# Mutating a nanobody against a MerR-type protein

The target is an HTH merR-type domain-containing protein from Lactobacillaceae, possibly just one domain of it.

Target sequence: MAYSIGQVAEKTGLSSYTLRYYDKEGLMPFVHRGNGGRREFTENDMDFVDLISCLKETGMSLKEIRDFVKYVNGRQYYFGRTISYV

Starting nanobody: QVQLQESGGGLVQAGGSLRLSCAASGTTDGIELMGWYRQAPGKERELVAGILLDGYIIYADSVKSRFTISRDNAKNTVYLQMNSLKPEDTAVYYCAAITLRGRPYLYWGQGTQVTVSS

Predicted complex (target, then binder):
């Protein structure tokens, strides 16, 4: 199932502005674009969004967050389902 | 809920060493990331070091080669060995944990003071 950026904003409680800012800063490399060029978020992608928000709250720099997300995404972490998919 | 308890802070002369510990208790079976952050007076909180359950480690550039993070997964405890301490390392050091079972959630310790005198 794919969610639009507006649906992700509604479900996460973040503003669409914040999500677009995350995307602009390269924090969401995991998000795919569908045939019409629209962003398509999976449920796992929404957990990544929540993780990014946690990391920003800790005081990590944008660069540190990018490197961390790239590592976690490359390892195919599935929040809430990781232990089930290995 | 996760509770984090730091220990090992104190006063040390420049060039000295300290070892910080942070023990996690409560519902710890989802803790993926543990780490140390610090905040000096008048400055924003910054990463010091983080360690994932799989052993992946991140250090801030300013502490690389001087600080070593390690983790005892059986005890849910993270350690920070701080060597060659400098006055600019003076700060309150906070332990943090992020759980990834369910939605990600961030927990903080209460902090421990590290003071490095010249």
């Amino acid at each position: 199932m794919a969610y639009s950026i507006g649906q992700v904003a509604e479900k996460t409680g973040l503003s669409s502005y914040t999500l677009r800012y995350y995307d602009k800063e390269g924090l969401m490399p995991f998000v795919h674009r569908g045939n019409g060029g629209r962003r398509e978020f999976t449920e796992n992608d929404m957990d990544f969004v929540d993780l990014i928000s946690c990391l920003k709250e800790t005081g990590m720099s944008l660069k540190e967050i990018r490197d961390f997300v790239k590592y976690v995404n490359g390892r195919q972490y599935y929040f809430g389902r990781t232990i089930s998919y290995v | 809920q996760v509770q984090l308890q730091e220990s090992g802070g104190g006063l040390v002369q420049a060039g000295g060493s300290l070892r910080l510990s942070c023990a996690a208790s409560g519902t710890t079976d989802g803790i993926e990331l543990m780490g140390w952050y610090r905040q000096a007076p008048g400055k924003e909180r910054e990463l010091v070091a983080g360690i994932l359950l799989d052993g992946y480690i991140i250090y801030a550039d300013s502490v690389k080669s001087r600080f070593t993070i390690s983790r005892d997964n059986a005890k849910n405890t993270v350690y920070l060995q701080m060597n060659s301490l400098k006055p600019e390392d003076t700060a309150v050091y906070y332990c943090a944990a992020i759980t990834l079972r369910g939605r990600p959630y961030l927990y903080w310790g209460q902090g421990t003071q590290v003071t490095v005198s010249s």

Residues are numbered sequentially along each chain, not by an antibody scheme. All structures and binding outcomes here are computational predictions, and none has been measured.

The starting nanobody uses its framework as well as its loops. Its CDR3 lies along the target helix spanning Asp47 to Thr58, while framework residues Tyr37 and Arg45 hydrogen-bond to that helix's end. CDR2 covers the target's Phe68 and Tyr71, and CDR1 reaches the target's Tyr77.

Each round mutates the working design, the best so far, and is compared with it.

## Round 1: Arg103His and Leu106Ile

What do two fairly conservative CDR3 swaps do?

Result: Predicted binding is about the same. His103 only grazes the target's Asp50, where arginine made a salt bridge. Ile106 keeps the target's Cys54 and Thr58 but loses Glu57. These losses appear tolerable, and the starting design stays.

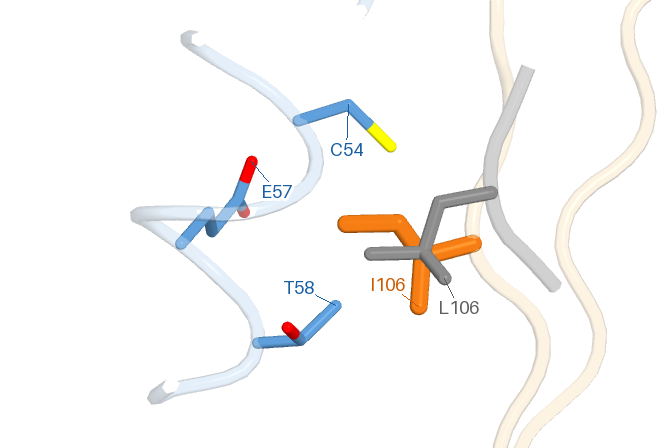
Leu106Ile beside target Cys54, Glu57 and Thr58, with the old side chain gray, the new one orange and target residues blue. Only one of the repeated predictions is pictured each time, with dashes for its possible hydrogen bonds; only those that persist from model to model count as bonds in the text.

## Round 2: Arg101Glu, Arg103His and Pro104Asn

How does a CDR3 with less positive charge fare?

Result: It is predicted to bind worse. Position 101 makes no lasting contact either way, and His103 loses the salt bridge. Pro104 rested against the target's Asp47, Asp50 and Leu51, but polar Asn104 leaves that patch. Since His103 was tolerated before, suspicion falls on the other mutations.

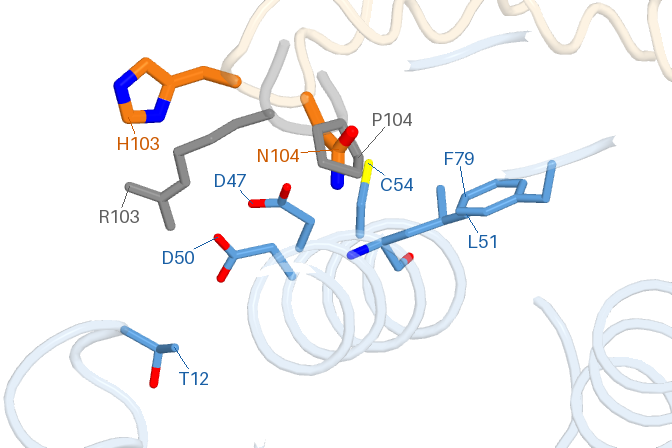
Pro104Asn and Arg103His near target Asp47, Asp50 and Leu51.

## Round 3: Asp54Ile, Arg103Asn and Tyr105Asn

What happens with a hydrophobic residue in CDR2 and asparagines in CDR3?

Result: Predicted binding is much weaker. Ile54 touches the target's Tyr71 and Tyr77 but cannot replace aspartate's hydrogen bond to Tyr71 or salt bridge to Arg75. Neither asparagine engages the target, and the binder's Arg45 loses its backbone hydrogen bonds to target Glu57 and Thr58. The combined polar losses may explain the drop.

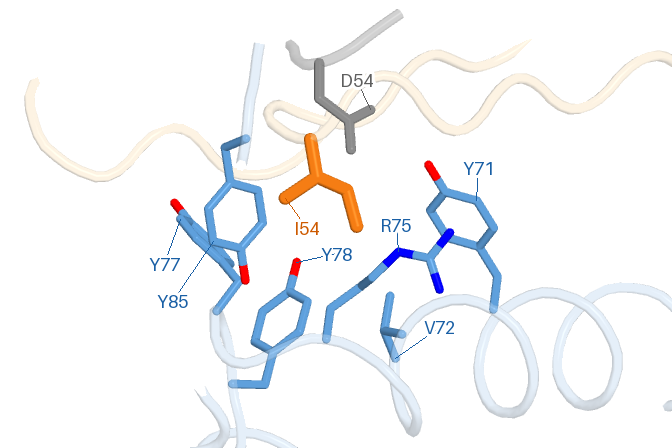
Asp54Ile near target Tyr71, Arg75 and Tyr77.

## Round 4: Leu33Phe and Leu52Tyr

Do aromatics suit these CDR1 and CDR2 positions?

Result: The pair scores far below the working design. Phe33 reaches the target's Met60 and Phe68, which leucine did not, and Tyr52 stays against the target's Phe68 and Tyr71. However, the binder's Arg45 again loses its hydrogen bonds. The extra bulk may disturb how the framework sits.

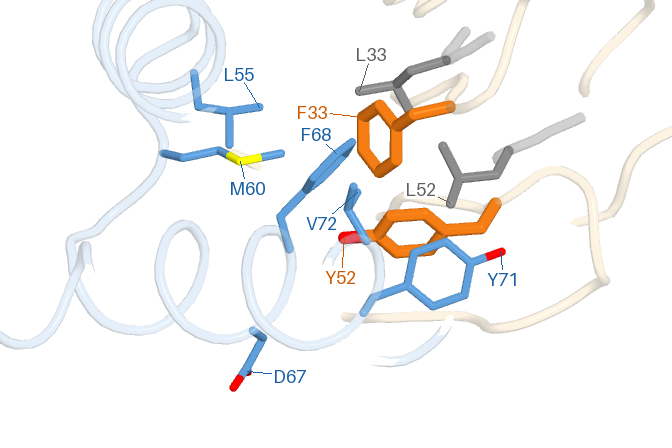
Leu33Phe and Leu52Tyr near target Met60, Phe68 and Tyr71.

## Round 5: Arg103Leu and Pro104Val

What about aliphatic side chains in this part of CDR3?

Result: The change is predicted to be neutral and is not kept. Leu103 gives up the salt bridge, while Val104 lies against the target's Asp50, Leu51 and Cys54. Unlike asparagine, valine keeps a nonpolar surface on the helix, perhaps cushioning the loss.

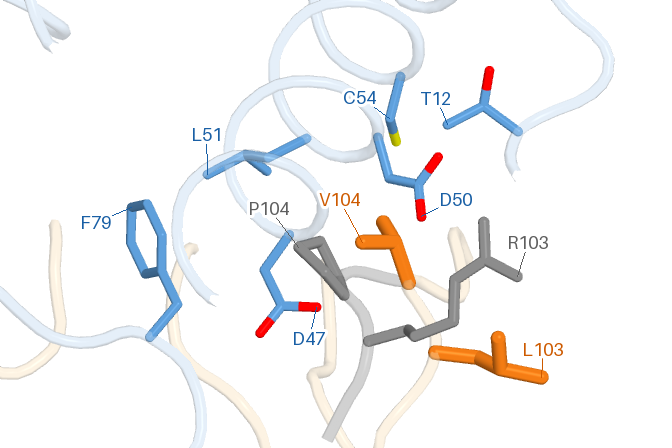
Arg103Leu and Pro104Val near target Asp50, Leu51 and Cys54.

## Round 6: Arg101Ser and Arg103Trp

How does CDR3 respond to one smaller and one bulkier side chain?

Result: The variant is predicted to bind worse. Position 101 remains out of contact. Trp103 merely brushes the target's Lys11 instead of pairing with Asp50, and the binder's Pro104 loses target Asp47 and Leu51. The loop seems to sit less snugly.

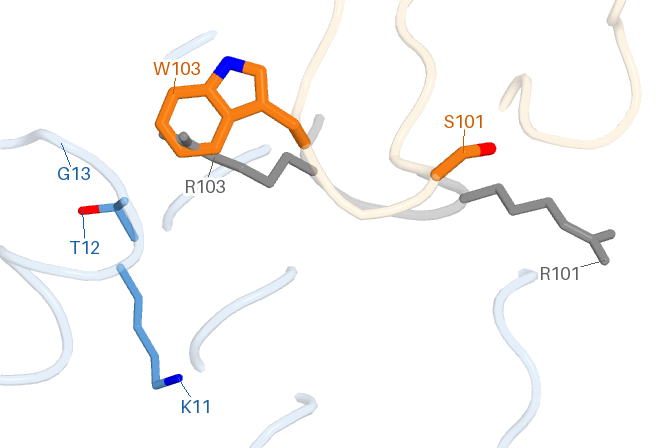
Arg101Ser and Arg103Trp with target Lys11, Thr12 and Gly13, the old binder overlaid on the new pose.

## Round 7: Leu53Ile and Gly55Val

What do branched side chains do at two noncontacting CDR2 positions?

Result: Predicted binding is stronger, making this the working design. Ile53 now meets the target's Phe68 and Tyr77, and Val55 its Tyr71. The pose shifts, bringing the binder's Leu52 onto target Leu55 and breaking the hydrogen bond from binder Asp54 to Tyr71. Covering aromatic rings with nonpolar side chains plausibly outweighs that loss.

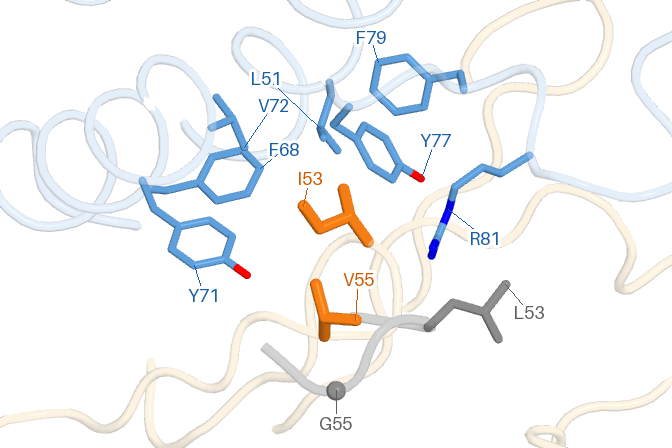
Leu53Ile and Gly55Val near target Phe68, Tyr71 and Tyr77, the old binder overlaid on the new pose.

## Round 8: Asp29Ser and Leu100Tyr

How does a serine in CDR1 combine with a tyrosine in CDR3?

Result: The variant scores level with the working design, which stays. Position 29 is out of contact before and after. Tyr100 retains leucine's contacts with the target's Asp47 and Phe79 but drops Asp50 and Leu51, apparently at little cost.

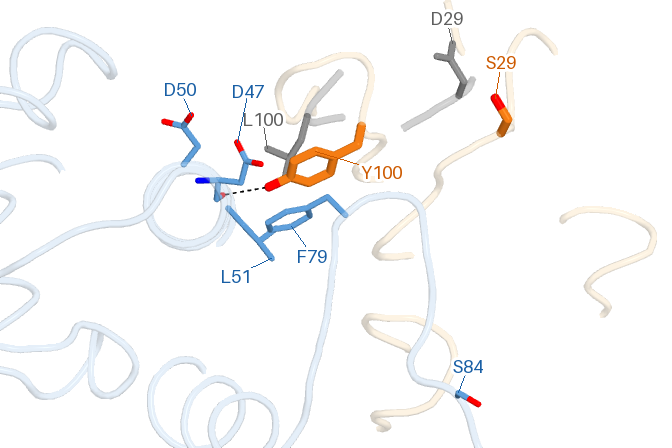
Asp29Ser and Leu100Tyr, with target Asp47, Asp50, Leu51 and Phe79.

## Round 9: Asp29Ser and Pro104Tyr

And if the tyrosine goes elsewhere in CDR3?

Result: Predicted binding is again essentially unchanged, so nothing carries forward. Ser29 remains idle. Proline touched only the target's Asp50 here, whereas Tyr104 adds Asp47 and Leu51, plus a backbone hydrogen bond to Asp50. The pose shifts, though, and the binder's Glu32 loses target Tyr77 and Phe79, possibly cancelling the gain.

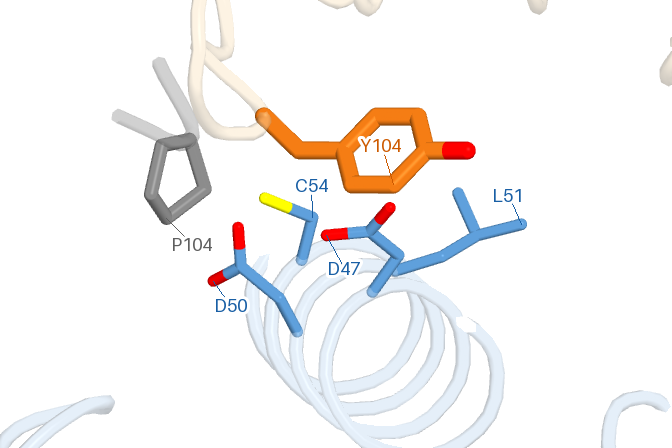
Pro104Tyr beside target Asp47, Asp50 and Leu51.

## Round 10: Gly30Asn, Leu33Ser and Leu100Tyr

Does Tyr100 behave differently with other CDR1 mutations?

Result: This combination is predicted to bind better and becomes the working design. Tyr100 now hydrogen-bonds to the target's Asp47 while touching Phe79, and the binder's Arg103 regains its salt bridge to Asp50. Neither Asn30 nor Ser33 holds a contact. Since Tyr100 brought no gain in round 8, the CDR1 changes may help indirectly.

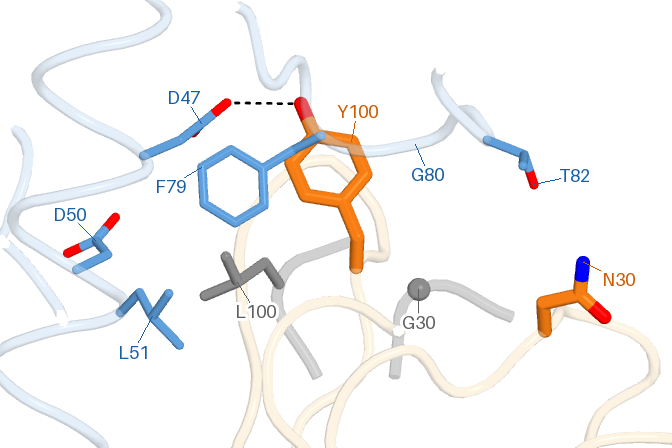
Gly30Asn and Leu100Tyr, with target Asp47, Phe79 and Gly80.

## Round 11: Ile58Tyr and Arg103Lys

What follows from a hydroxyl in CDR2 and a different cation in CDR3?

Result: The pair is predicted to be deleterious. Tyr58 adds a hydrogen bond to the target's Glu64, which isoleucine simply touched. But Lys103 hardly reaches the target's Asp50, and the binder's Tyr37 and Val55 lose target Met60 and Tyr71, respectively. The new bond apparently cannot compensate.

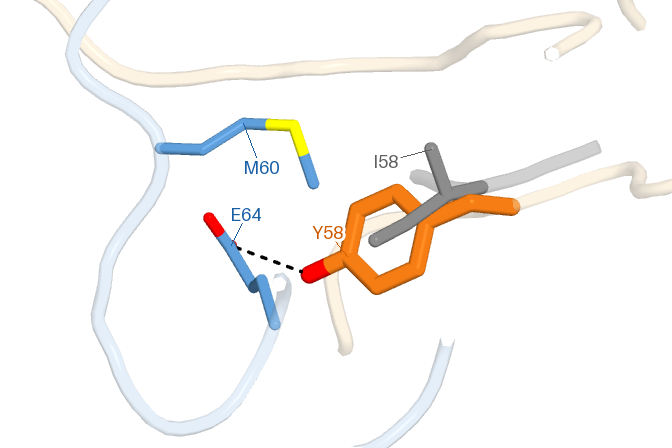
Ile58Tyr beside target Met60 and Glu64.

## Round 12: Glu32Trp, Gly102Arg and Leu106Thr

What does a large CDR1 aromatic do alongside two CDR3 changes?

Result: Predicted binding hardly moves, and the working design stays. Glu32 had only marginal contacts, whereas Trp32 nestles among the target's Leu51, Leu55, Phe68, Phe79 and Ile83. Arg102 points to no steady partner. Thr106 gains a hydrogen bond to target Thr58 as the binder's Tyr37 loses its own, so gains and losses may balance.

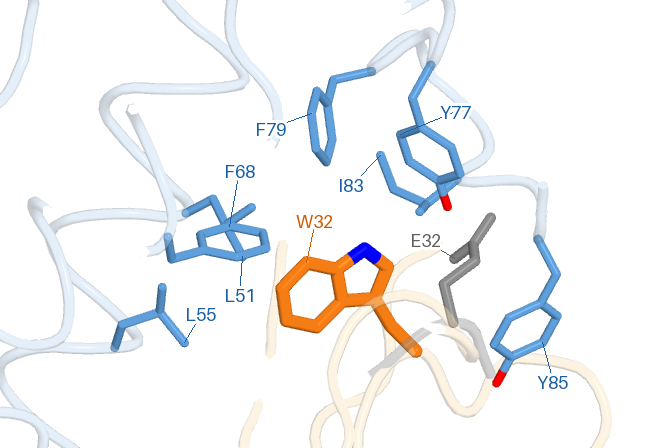
Glu32Trp among target Leu51, Leu55, Phe68, Phe79 and Ile83.

## Round 13: Glu32Asp and Pro104Leu

How about a shorter acid in CDR1 and a leucine in CDR3?

Result: The variant scores above the working design and replaces it. Asp32 hydrogen-bonds to the target's Tyr77, which glutamate only skimmed, and touches Phe79. Leu104 keeps proline's contacts with target Asp50, Leu51 and Phe79, adding Asp47 and a backbone hydrogen bond to Asp50. The binder's Arg103 also reaches target Thr12. Either mutation could drive the gain.

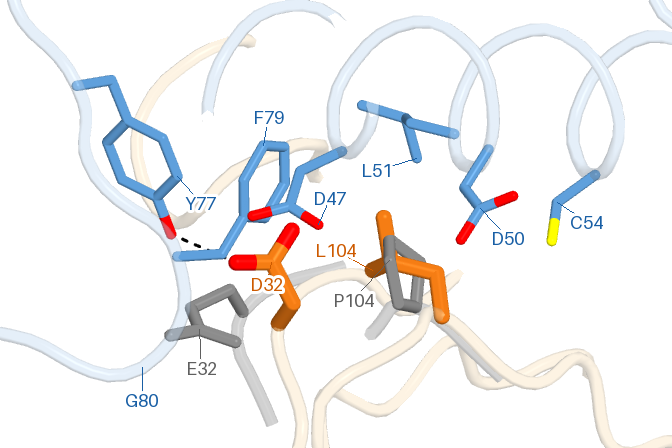
Glu32Asp and Pro104Leu near target Asp47, Asp50, Leu51, Tyr77 and Phe79.

## Round 14: Leu52Trp and Ile98Met

How do a larger CDR2 residue and a more flexible CDR3 residue fit?

Result: Predicted binding is weaker. Trp52 touches the same target residues as leucine: Leu55, Met60 and Phe68. Met98 trades target Leu51 for Leu55. Meanwhile, the binder's Arg103 loses target Thr12 and its Leu104 loses Asp47, suggesting that CDR3 is nudged out of place.

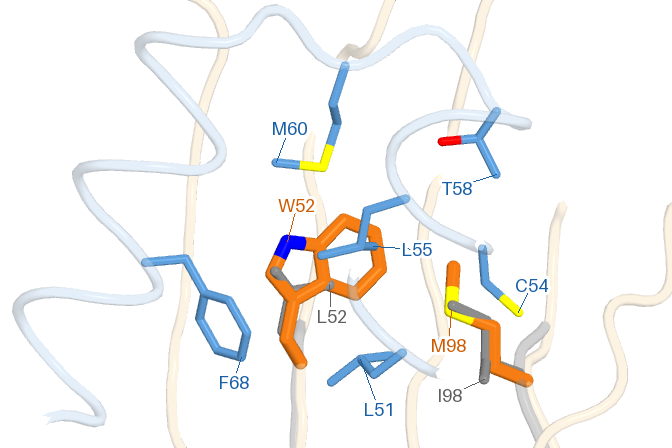
Leu52Trp and Ile98Met near target Leu51, Leu55, Met60 and Phe68.

## Round 15: Ile58Phe and Arg103Ser

What happens with phenylalanine in CDR2 and serine in CDR3?

Result: The variant is predicted to bind far worse. Phe58 adds the target's Met60 to its Glu64 contact, but the binder's Tyr37 loses Met60 and Arg45 loses its hydrogen bonds. Ser103 reaches neither target Thr12 nor Asp50. As in round 11, a ring at position 58 may crowd the framework, though position 103 changed both times.

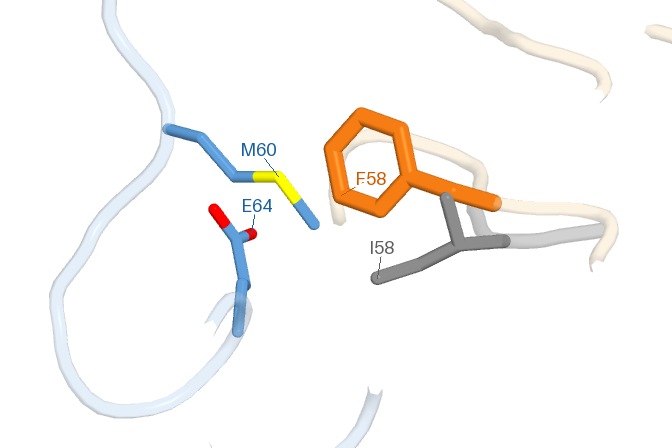
Ile58Phe beside target Met60 and Glu64.

## Round 16: Tyr100Ile and Leu104Arg

How do isoleucine and arginine suit CDR3's acidic surroundings?

Result: Together they score below the working design. Ile100 touches the target's Asp47, Asp50, Leu51 and Phe79 but lacks tyrosine's hydrogen bond. Arg104 meets target Asp50 and Cys54 without a salt bridge, abandoning Leu51 and Phe79. Despite the nearby acids, position 104 seems to prefer a nonpolar surface.

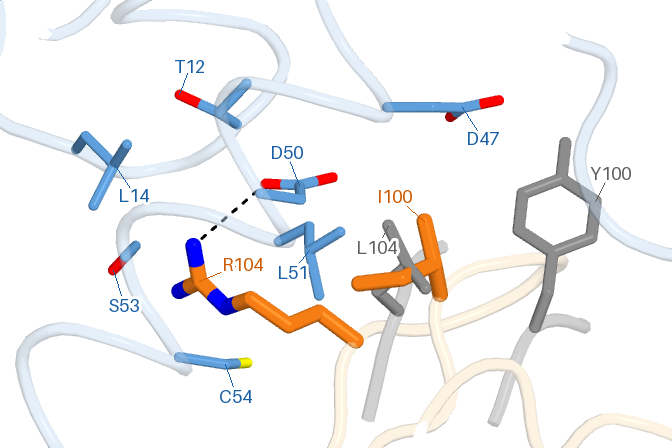
Tyr100Ile and Leu104Arg, with target Asp47, Asp50, Leu51 and Cys54.

## Round 17: Leu52Asn and Arg103Met

What if CDR2 gains a polar residue while CDR3 loses a charge?

Result: Predicted binding is far weaker. No reliable pose emerges, so the new contacts cannot be read. Leu52 had covered the target's Leu55, Met60 and Phe68, a greasy patch that probably suits asparagine poorly. Methionine cannot make arginine's salt bridge to target Asp50.

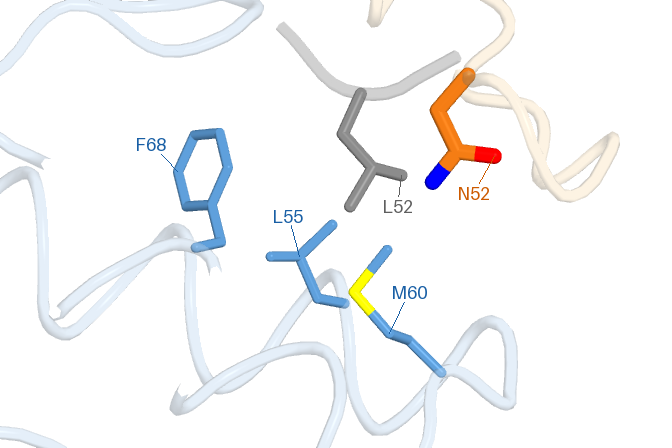
Leu52Asn with target Leu55, Met60 and Phe68.

## The final design

The best design comes from round 13 and carries Gly30Asn, Glu32Asp, Leu33Ser, Leu53Ile, Gly55Val, Leu100Tyr and Pro104Leu. It is predicted to bind far better than the start, with a confidently modelled interface.

Final sequence: QVQLQESGGGLVQAGGSLRLSCAASGTTDNIDSMGWYRQAPGKERELVAGILIDVYIIYADSVKSRFTISRDNAKNTVYLQMNSLKPEDTAVYYCAAITYRGRLYLYWGQGTQVTVSS

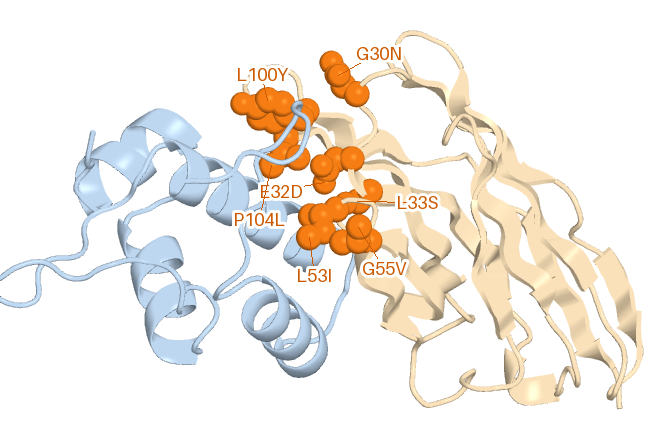
The final complex, target pale blue and binder pale orange, with side chains that differ from the start as orange spheres.

## What this target wants

The predictions favor medium-sized aliphatic side chains in CDR2: Leu52 against the target's Leu55, Met60 and Phe68, and Ile53 and Val55 against its aromatic rings. In CDR1, Asp32 supplies a hydrogen bond to target Tyr77.

In CDR3, they favor nonpolar Ile98 and Leu104 over target Leu51, with Tyr100 and Arg103 as polar partners for target Asp47 and Asp50. Replacing Arg103 is sometimes tolerated but never accompanies a predicted gain.

The framework's Tyr37 and Arg45 look worth preserving around target Thr58, since every variant seen to lose Arg45's hydrogen bonds scores far lower. The predictions also argue against aromatics at binder positions 52 and 58, asparagine at 52, and asparagine or arginine at 104. All were tested alongside other mutations, so these preferences remain inferences.